Designing an antibody Fv against aspartate 1-decarboxylase

We start with an antibody Fv whose heavy chain (HC) and light chain (LC) both reach the target, aspartate 1-decarboxylase. All structures and outcomes here are computed, not measured, with each effect judged by comparing predicted interfaces.

Target: MQCTMLKAKLHQARVTHAELEYEGSCAIDGDLMDMAGILEYEQIQIYNIDNGERFETYAIRGEAGSKIISVNGAAAHKAQPGDRVIICAYANYTSAELINFKPSLIYMAEGNEVKGTSNAIPVQVA

Starting design: VH: EVQLVQSGAEVKKPGSSVKVSCKASGGTFSEYAISWVRQAPGQGLEWMGVIFLSLGRIDYAQKFQGRVTITADESTSTAYMELSSLRSEDTAVYYCARAQDIITWSALGYWGQGTLVTVSS VL: NFMLTQPHSVSESPGKTVTISCTRSSGEIKDYAVQWYQQRPGSAPTTVIYRNKNRPSGVPDRFSGSIDSSSNSASLTISGLKTEDEADYYCQSLGDGPWYVVFGGGTKLTVL

In silico complex, binder last:
């Protein structure tokens, strides 16, 4: 049996650019991609907290250290600079791989600095 | 000040296993990646793998896959590297290294003093 | 297979400038941050450059790093060379996949 699981998440990253005229993609600071284990051309899901849009695209590497998050092409209609987004990568895992599975959770601060990391989401308390 | 203190030198027989410890002090242990690097006599540096507890990552170089196990104990701020099925070519100094910062996990900023492992019959 | 190629040795006189190269065999040098480590005989490595050009605290500004996309290489430059700079120098970067680290073969710097 295989399950599709959350491999990695960049939580509340800020969109820095929206480039309608560039090829459809999302450029992500290469340091963030390396930390999340997201490959160039890997499929990602983007959830826009500020406008409710959800879309999928592929990642391309931005300059390492630039803090860039650029939503390119037609997806630029779904986000604008300053929007908060959640960028998720999913992968398929076998039952054996799931035994010790943990997602890589990266929490973003202003300027797309990394404020913290986690491998589990706390139990939600009402 | 970040310091990494490793366990002492070991002499091992072929076919056995070795477990090297790396105790971190002067910083937050689980928030940074810890890598293991070895250096055979007269040779260069060779990356073995990494543990990044808070990010839920453990990864190994392909060459060591199946023979190396990297673990950590948060309560003692100690990382461990265990290498099994030892051969004479595994004779080397083994280093642990902590990442320079959280985001640049592959930049090895702080190094342990090294642990000599000698494999001989 | 992926490699970072360094010259085996370099030498230069005190007070002069030396440059040590590190050439990436596949993928583009600009896409994967390069680190540089110094290792004196009998000692653990120390970090002199990270992320292409940044110096850790305590590393003199006569150590500098750069990259050159046209030659697909990184460089460590040491100006005002001192006898204490005599050491082995290793470049390091990521391989062609996530969480995969590779070192160059090392360069022995002799100061004479």
């Amino acid at each position: 049996m295989q399950c599709t699981m959350l491999k990695a998440k960049l939580h509340q990253a800020r969109v820095t650019h929206a480039e309608l005229e560039y090829e459809g993609s999302c450029a992500i600071d290469g340091d963030l991609m390396d930390m999340a284990g997201i490959l160039e051309y890997e499929q990602i899901q983007i959830y826009n907290i500020d406008n409710g849009e959800r879309f999928e695209t592929y990642a391309i590497r931005g300059e390492a250290g630039s803090k860039i998050i650029s939503v390119n092409g037609a997806a630029a209609h779904k986000a604008q600079p300053g929007d908060r987004v959640i960028i998720c990568a999913y992968a398929n895992y076998t039952s054996a791989e799931l035994i010790n599975f943990k997602p890589s959770l990266i929490y973003m601060a202003e300027g797309n600095e990394v404020k913290g990391t986690s491998n589990a989401i706390p139990v939600q308390v009402a | 000040e970040v310091q990494l203190v490793q366990s002492g030198a070991e002499v091992k027989k072929p076919g056995s296993s070795v477990k090297v410890s790396c105790k971190a002090s002067g910083g937050t242990f689980s928030e940074y990646a810890i890598s293991w690097v070895r250096q055979a006599p007269g040779q260069g540096l060779e990356w073995m793998g990494v543990i990044f507890l808070s990010l839920g990552r453990i990864d190994y170089a392909q060459k060591f896959q199946g023979r190396v196990t990297i673990t950590a104990d948060e309560s003692t701020s100690t990382a461990y590297m265990e290498l099994s099925s030892l051969r004479s070519e595994d004779t080397a100094v083994y280093y642990c290294a902590r990442a320079q910062d959280i985001i640049t996990w592959s930049a090895l900023g702080y190094w342990g003093q090294g642990t000599l492992v000698t494999v001989s019959s | 297979n992926f490699m970072l190629t360094q010259p085996h040795s370099v030498s230069e006189s005190p007070g002069k400038t030396v440059t040590i190269s590190c050439t990436r065999s596949s993928g583009e040098i600009k896409d994967y941050a390069v680190q540089w480590y110094q290792q004196r005989p009998g000692s653990a490595p120390t970090t002199v450059i990270y992320r292409n050009k940044n110096r850790p605290s305590g590393v003199p500004d006569r150590f500098s790093g750069s990259i050159d996309s046209s030659s697909n290489s990184a460089s460590l430059t040491i100006s005002g060379l001192k006898t204490e700079d005599e050491a082995d120098y290793y470049c390091q970067s990521l391989g062609d996949g996530p969480w995969y680290v590779v070192f160059g073969g090392g360069t022995k710097l002799t100061v004479l």

Numbering runs sequentially along each chain, not by an antibody scheme. The Fv sits over a target helix carrying Asp31, Asp34 and Met35. HC Phe52, Leu55 and Ile103 and LC Trp99 gather around the methionine, while HC Trp105 and LC Leu94 meet target Asp34, and LC Arg51 forms a salt bridge with target Asp31. On one side, HC residues 53 to 55 of CDR-H2 hydrogen-bond to target Ser104 and the stretch from Thr117 to Asn119. On the other, LC Asp31 and Tyr32 rest against target Arg61. Each new design is compared with the reference, meaning the best design so far.

1. Does LC A33R damage binding to the target? It doesn't; predicted binding improves greatly. The alanine, in CDR-L1, makes no lasting contact, whereas arginine forms a salt bridge with target Asp31 and lies against target Ala64. Elsewhere, HC Arg57 and LC Lys30 gain hydrogen bonds to the target backbone, though some packing on the helix is lost. Pairing a long, positive side chain with the helix's acid probably drives the gain. This design becomes the reference.

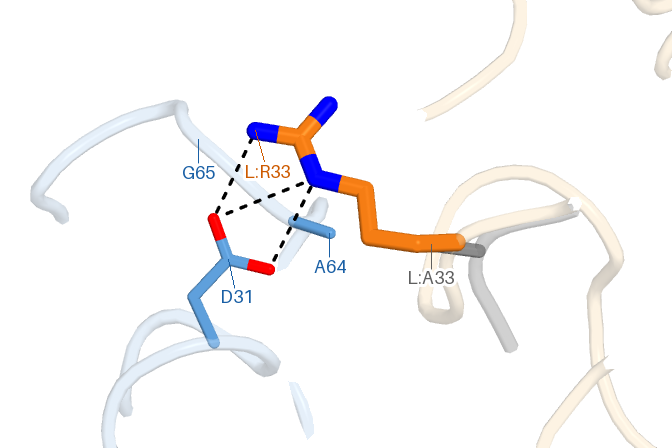
LC A33R near target Asp31, Ala64 and Gly65, with the old side chain gray, the new one orange and target residues blue. Dashes in these pictures mark polar contacts in a single prediction; the text follows the consensus of the predictions, so the two can differ.

2. Say we engineer HC L55W + LC Y32L + LC W99N into the binder: gain, loss, or no real change? A large predicted loss. In the reference, HC Leu55 nestles against target Met35, Ser104 and Thr117, LC Tyr32 against target Arg61, and LC Trp99 against target Gly37. The new design cannot be placed reliably. Crowding at HC 55 and the removal of LC aromatic rings are both plausible causes, but we cannot separate them.

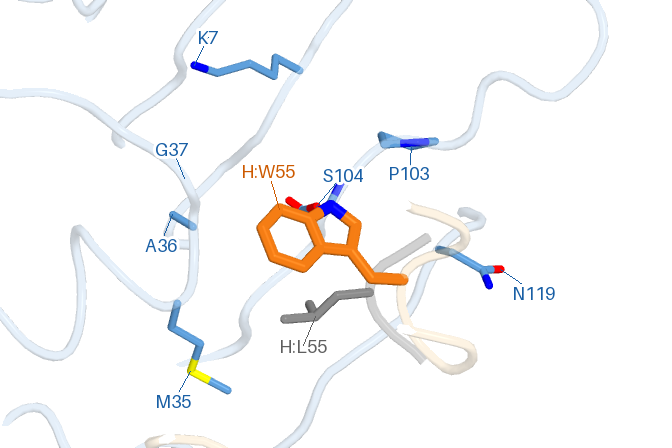
HC L55W laid onto the reference pose, near target Met35, Ser104 and Asn119.

3. How would you characterise the effect of HC S54Q + HC L55E + LC L94R? Strongly unfavourable: modelled binding suffers. HC Ser54 hydrogen-bonds along target residues 117 to 119, HC Leu55 covers target Met35, and LC Leu94 touches target Asp34. No dependable pose emerges after the change. Putting charges where leucines pack may be costly, though no single substitution can be blamed.

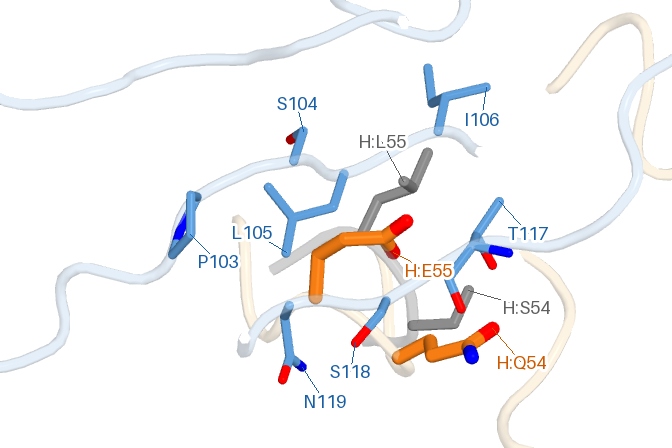
HC S54Q + HC L55E laid onto the reference pose, near target Ser104, Ile106 and Thr117 to Asn119.

4. Does HC F52S + HC L53H + LC V34T reduce affinity for the target? No, predicted affinity increases. HC 52 and LC 34 have no persistent target contact before or after, and HC 53 keeps its backbone hydrogen bond to target Asn119. Some packing on target Ser104 and Leu39 even disappears, so the contacts do not explain the gain. All three substitutions are carried forward in the new reference.

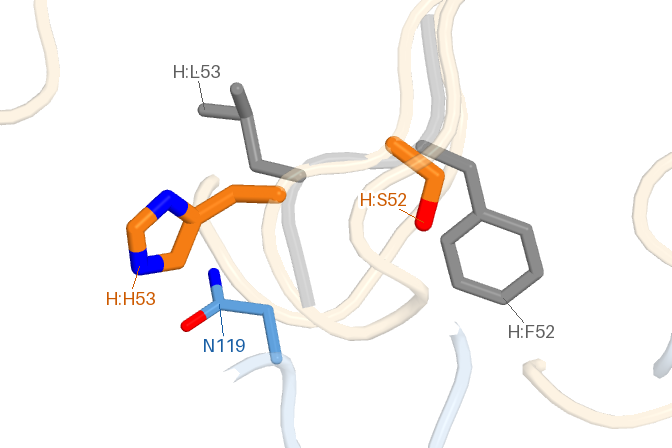
HC F52S + HC L53H, shown with target Asn119.

5. Is LC R33Y expected to increase affinity? No; a large decrease is expected. Tyrosine still lies against target Ala64 and offers target Asp31 a hydrogen bond, but the salt bridge is gone. LC Asp31 also loses its bond to the backbone of target Glu63. A neutral ring in the same space appears to be a poor replacement for arginine's charged tip.

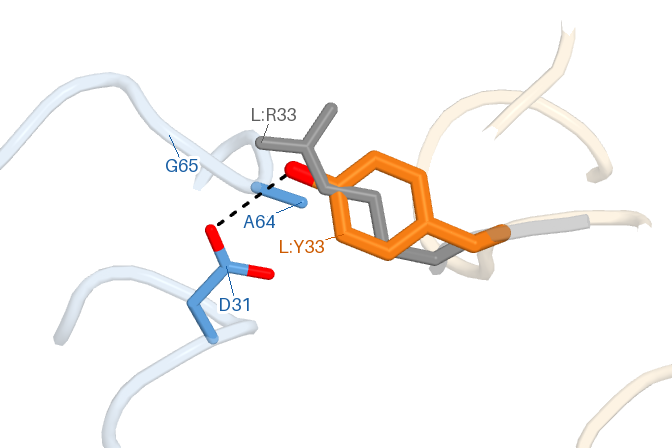
LC R33Y beside target Asp31, Ala64 and Gly65.

6. Does HC I102L + HC I103V + HC T104S make this a better binder? No, it is predicted to be a far worse one. Within CDR-H3, Leu102 packs more fully on target Met35, Val103 keeps isoleucine's partners (target Asp31, Met35 and Val114), and Ser104 gives up a faint contact with target Asp31. Bonds from HC Arg57 to target Asp34 and from LC Asp31 to target Glu63 also vanish. These conservative substitutions may together disturb how neighbouring loops sit.

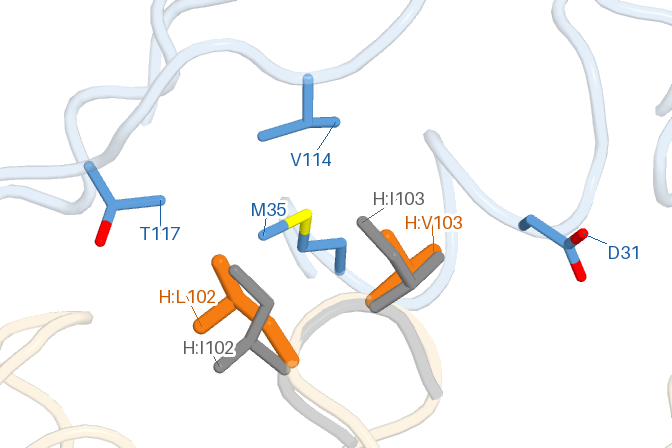
HC I102L + HC I103V with target Asp31, Met35, Val114 and Thr117.

7. Does LC R33S damage binding? It does; predicted binding suffers. Serine hydrogen-bonds to target Asp31 but provides neither the salt bridge nor the contact with target Ala64. HC Ser54 and Leu55 recover some contacts, which may be why the loss is milder than with tyrosine. Again, a neutral hydrogen bond seems insufficient here.

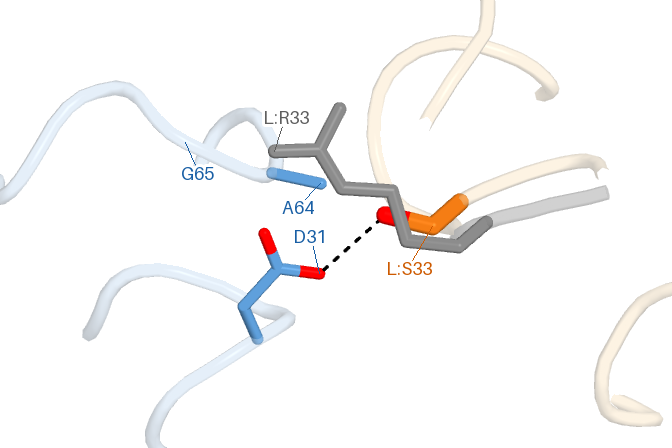
LC R33S beside target Asp31, Ala64 and Gly65.

8. Suppose we introduce HC L55Q: does binding gain, lose, or stay put? It loses heavily in the prediction. Glutamine retains the main-chain hydrogen bond to target Ser104 and still touches target Thr117, but leucine's packing against target Ile106 is lost, as is the bond from HC Arg57 to target Met35. A polar amide probably suits this hydrophobic patch less well than a branched hydrocarbon.

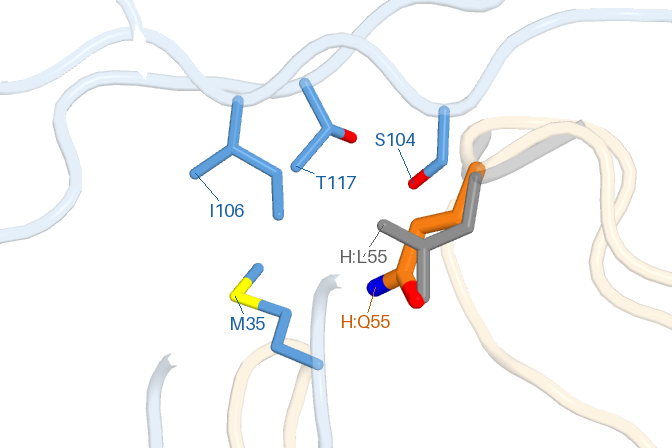
HC L55Q among target Met35, Ser104, Ile106 and Thr117.

9. What is the effect of HC R57L on binding? Unfavourable: computed binding weakens. This CDR-H2 arginine donates hydrogen bonds to the backbone of target Asp34 and Met35, near the end of the helix, where carbonyl oxygens tend to be exposed. Leucine's side chain has no donor and finds no stable contact, which likely accounts for the loss.

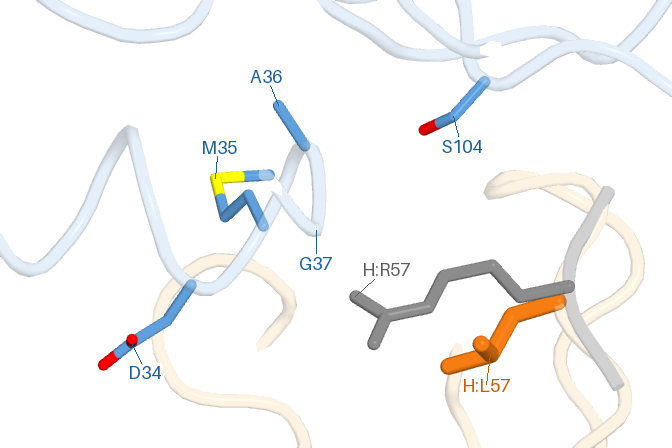
HC R57L near target Asp34, Met35, Ala36 and Gly37.

10. Does HC L55N + LC D31T + LC L94V reduce affinity? Yes, predicted affinity falls sharply. In the reference, HC Leu55 rests on target Ile106 and Thr117, LC Asp31 engages target residues 61 to 63, and LC Leu94 meets target Asp34. The new design has no convincing pose. Another polar residue at HC 55 is a reasonable suspect, but this combination cannot establish that.

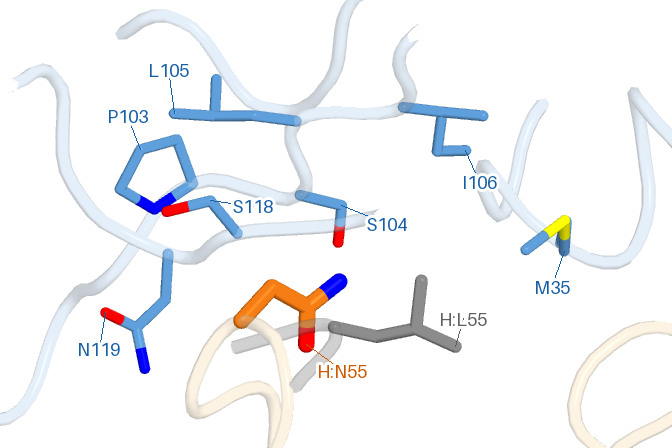
HC L55N laid onto the reference pose, near target Met35, Ser104 and Ile106.

11. Should we expect LC R33K to raise affinity? No; a steep drop is expected. Lysine keeps the positive charge, yet loses arginine's contacts with target Asp31 and Ala64 and only grazes target Glu40. The binder shifts, and CDR-L1 loses hydrogen bonds to the backbone of target Glu63 and Ala64. We can infer that arginine's reach and flat guanidinium group matter as well as its charge.

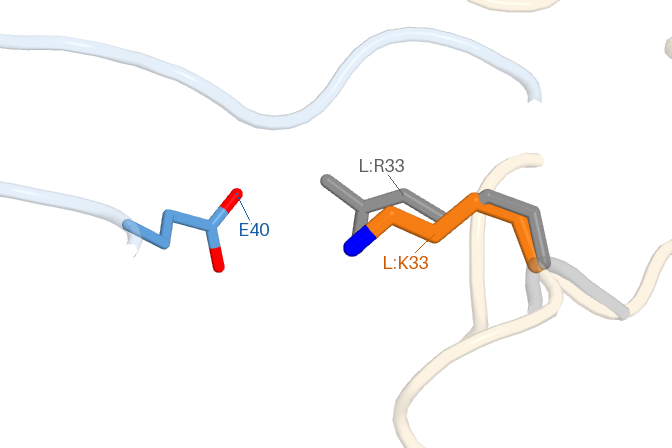
LC R33K with target Glu40, the old binder laid onto the new pose.

12. Is the binder better with HC L55D? No, it is modelled as far worse. Aspartate puts a short, charged side chain where leucine packs against target Ile106 and Thr117, and this substitution alone leaves the Fv without a reliable pose. As with glutamine, the likely problem is the cost of stripping water from a polar group at a hydrophobic site.

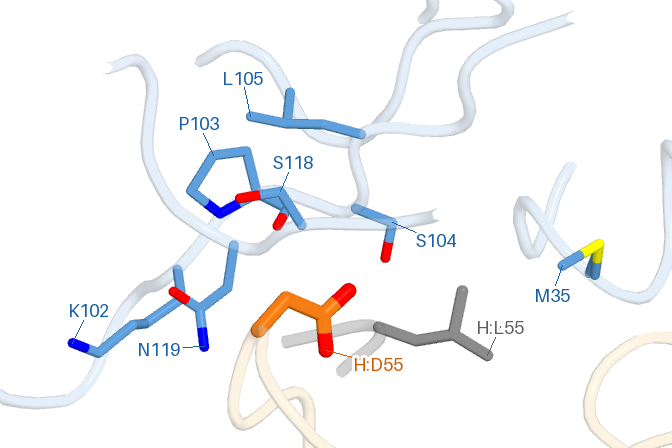
HC L55D laid onto the reference pose, near target Met35, Lys102, Ser104 and Asn119.

13. Does LC D31T on its own harm binding? It doesn't; predicted binding improves. Threonine preserves the backbone bond to target Arg61 and the packing on target Arg61 and Gly62. It trades aspartate's bond to the target Glu63 backbone for a side-chain bond to Arg61, and LC Pro98 regains contact with target Leu39. A neutral hydroxyl may be more comfortable near the target's acidic residues. This becomes the reference, and suggests that design 10 suffers from its other substitutions.

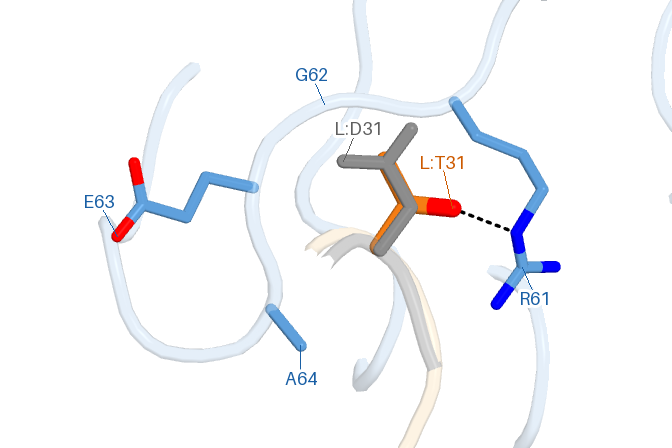
LC D31T beside target Arg61, Gly62, Glu63 and Ala64.

14. Say we build in HC H53L + LC T31K + LC P98I: gain, loss, or little difference? A large computed loss. The reference residues contact target Asn119, Arg61 and Leu39 respectively, and their replacements yield no trustworthy pose. Lysine could be repelled by target Arg61, and removing proline could loosen CDR-L3, but neither effect is isolated here.

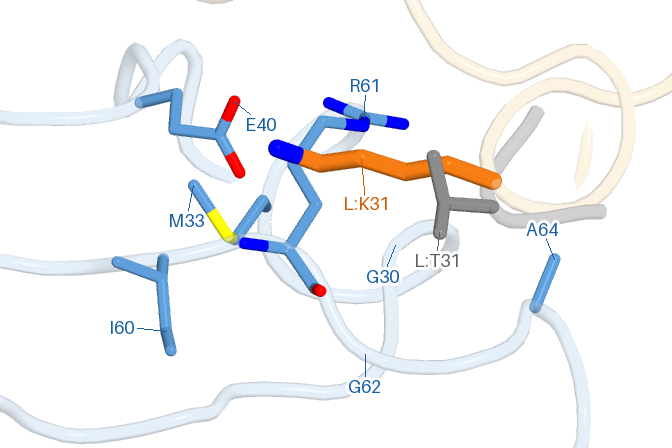
LC T31K laid onto the reference pose, near target Glu40, Arg61 and Gly62.

15. How should we describe the effect of LC K30R? Neutral: predicted binding is essentially unaltered. Both residues bond to target Ala64 backbone to backbone, so swapping one long, positive side chain for another probably matters little. The reference keeps lysine.

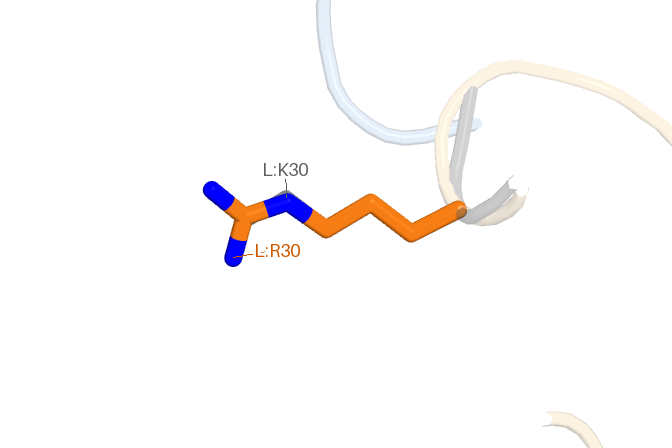
LC K30R, with no target residue close enough to be drawn.

16. Does LC P98F lower affinity? Yes, modelled affinity decreases. Proline in CDR-L3 sits against target Leu39, whereas phenylalanine, despite its larger surface, makes no consistent contact. Proline's compact ring, or the restraint it places on the loop, may be what fits here.

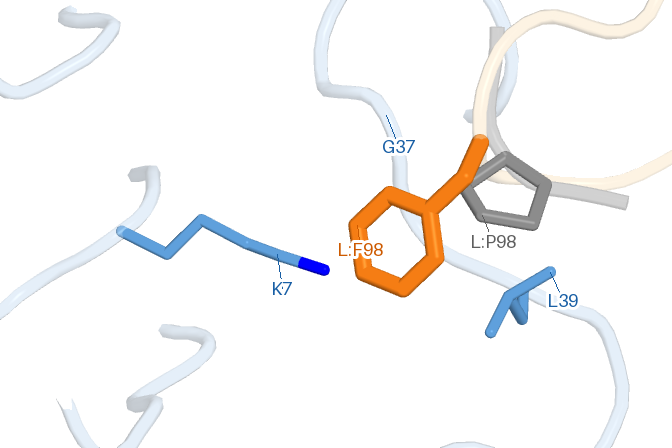
LC P98F near target Lys7, Gly37 and Leu39.

17. Is HC H53L expected to increase affinity? No; no real change is expected. The hydrogen bond to target Asn119 comes from the binder's backbone and survives the return to leucine. This suggests that the gain in design 4 owes more to HC F52S, LC V34T or both, and the loss in design 14 to its LC substitutions. The reference keeps histidine.

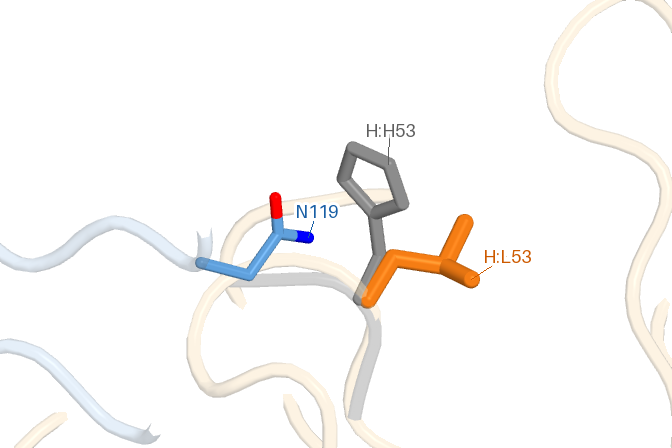
HC H53L beside target Asn119.

The best overall is design 13, which carries HC F52S + HC L53H + LC D31T + LC A33R + LC V34T. It is predicted to bind far better than the starting design, and its interface is modelled with confidence.

Final design: VH: EVQLVQSGAEVKKPGSSVKVSCKASGGTFSEYAISWVRQAPGQGLEWMGVISHSLGRIDYAQKFQGRVTITADESTSTAYMELSSLRSEDTAVYYCARAQDIITWSALGYWGQGTLVTVSS VL: NFMLTQPHSVSESPGKTVTISCTRSSGEIKTYRTQWYQQRPGSAPTTVIYRNKNRPSGVPDRFSGSIDSSSNSASLTISGLKTEDEADYYCQSLGDGPWYVVFGGGTKLTVL

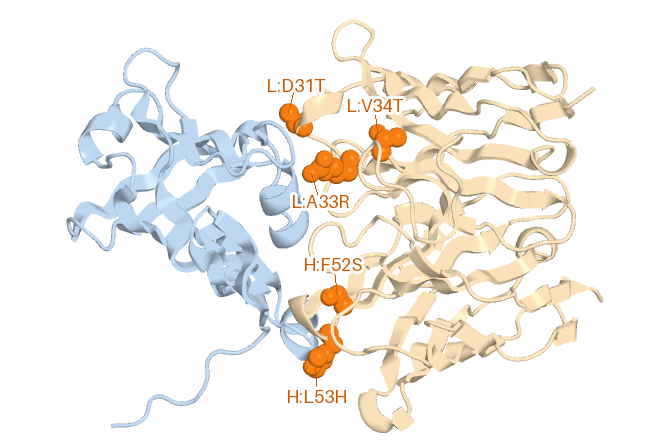
The whole final complex, with the target pale blue, the binder pale orange and side chains that differ from the start as orange spheres.

So what does this target want from a binder? Above all, the predictions favour arginine at LC 33, paired with target Asp31, and leucine at HC 55, against target Ile106 and Thr117. They also favour a small hydroxyl-bearing threonine at LC 31 beside target Arg61, proline at LC 98 on target Leu39, and arginine at HC 57, which can donate hydrogen bonds to the helix backbone. The Ile-Ile-Thr run at HC 102 to 104, over target Met35, is best kept, as are HC Ser52 and LC Thr34, although individual contributions within these groups are unresolved. HC 53 and LC 30 bond through their backbones and tolerate the alternatives tried.

The predictions argue against polar or charged residues at HC 55, a bulky aromatic at LC 98, and replacing LC Arg33 with a neutral hydrogen-bond donor or even with lysine.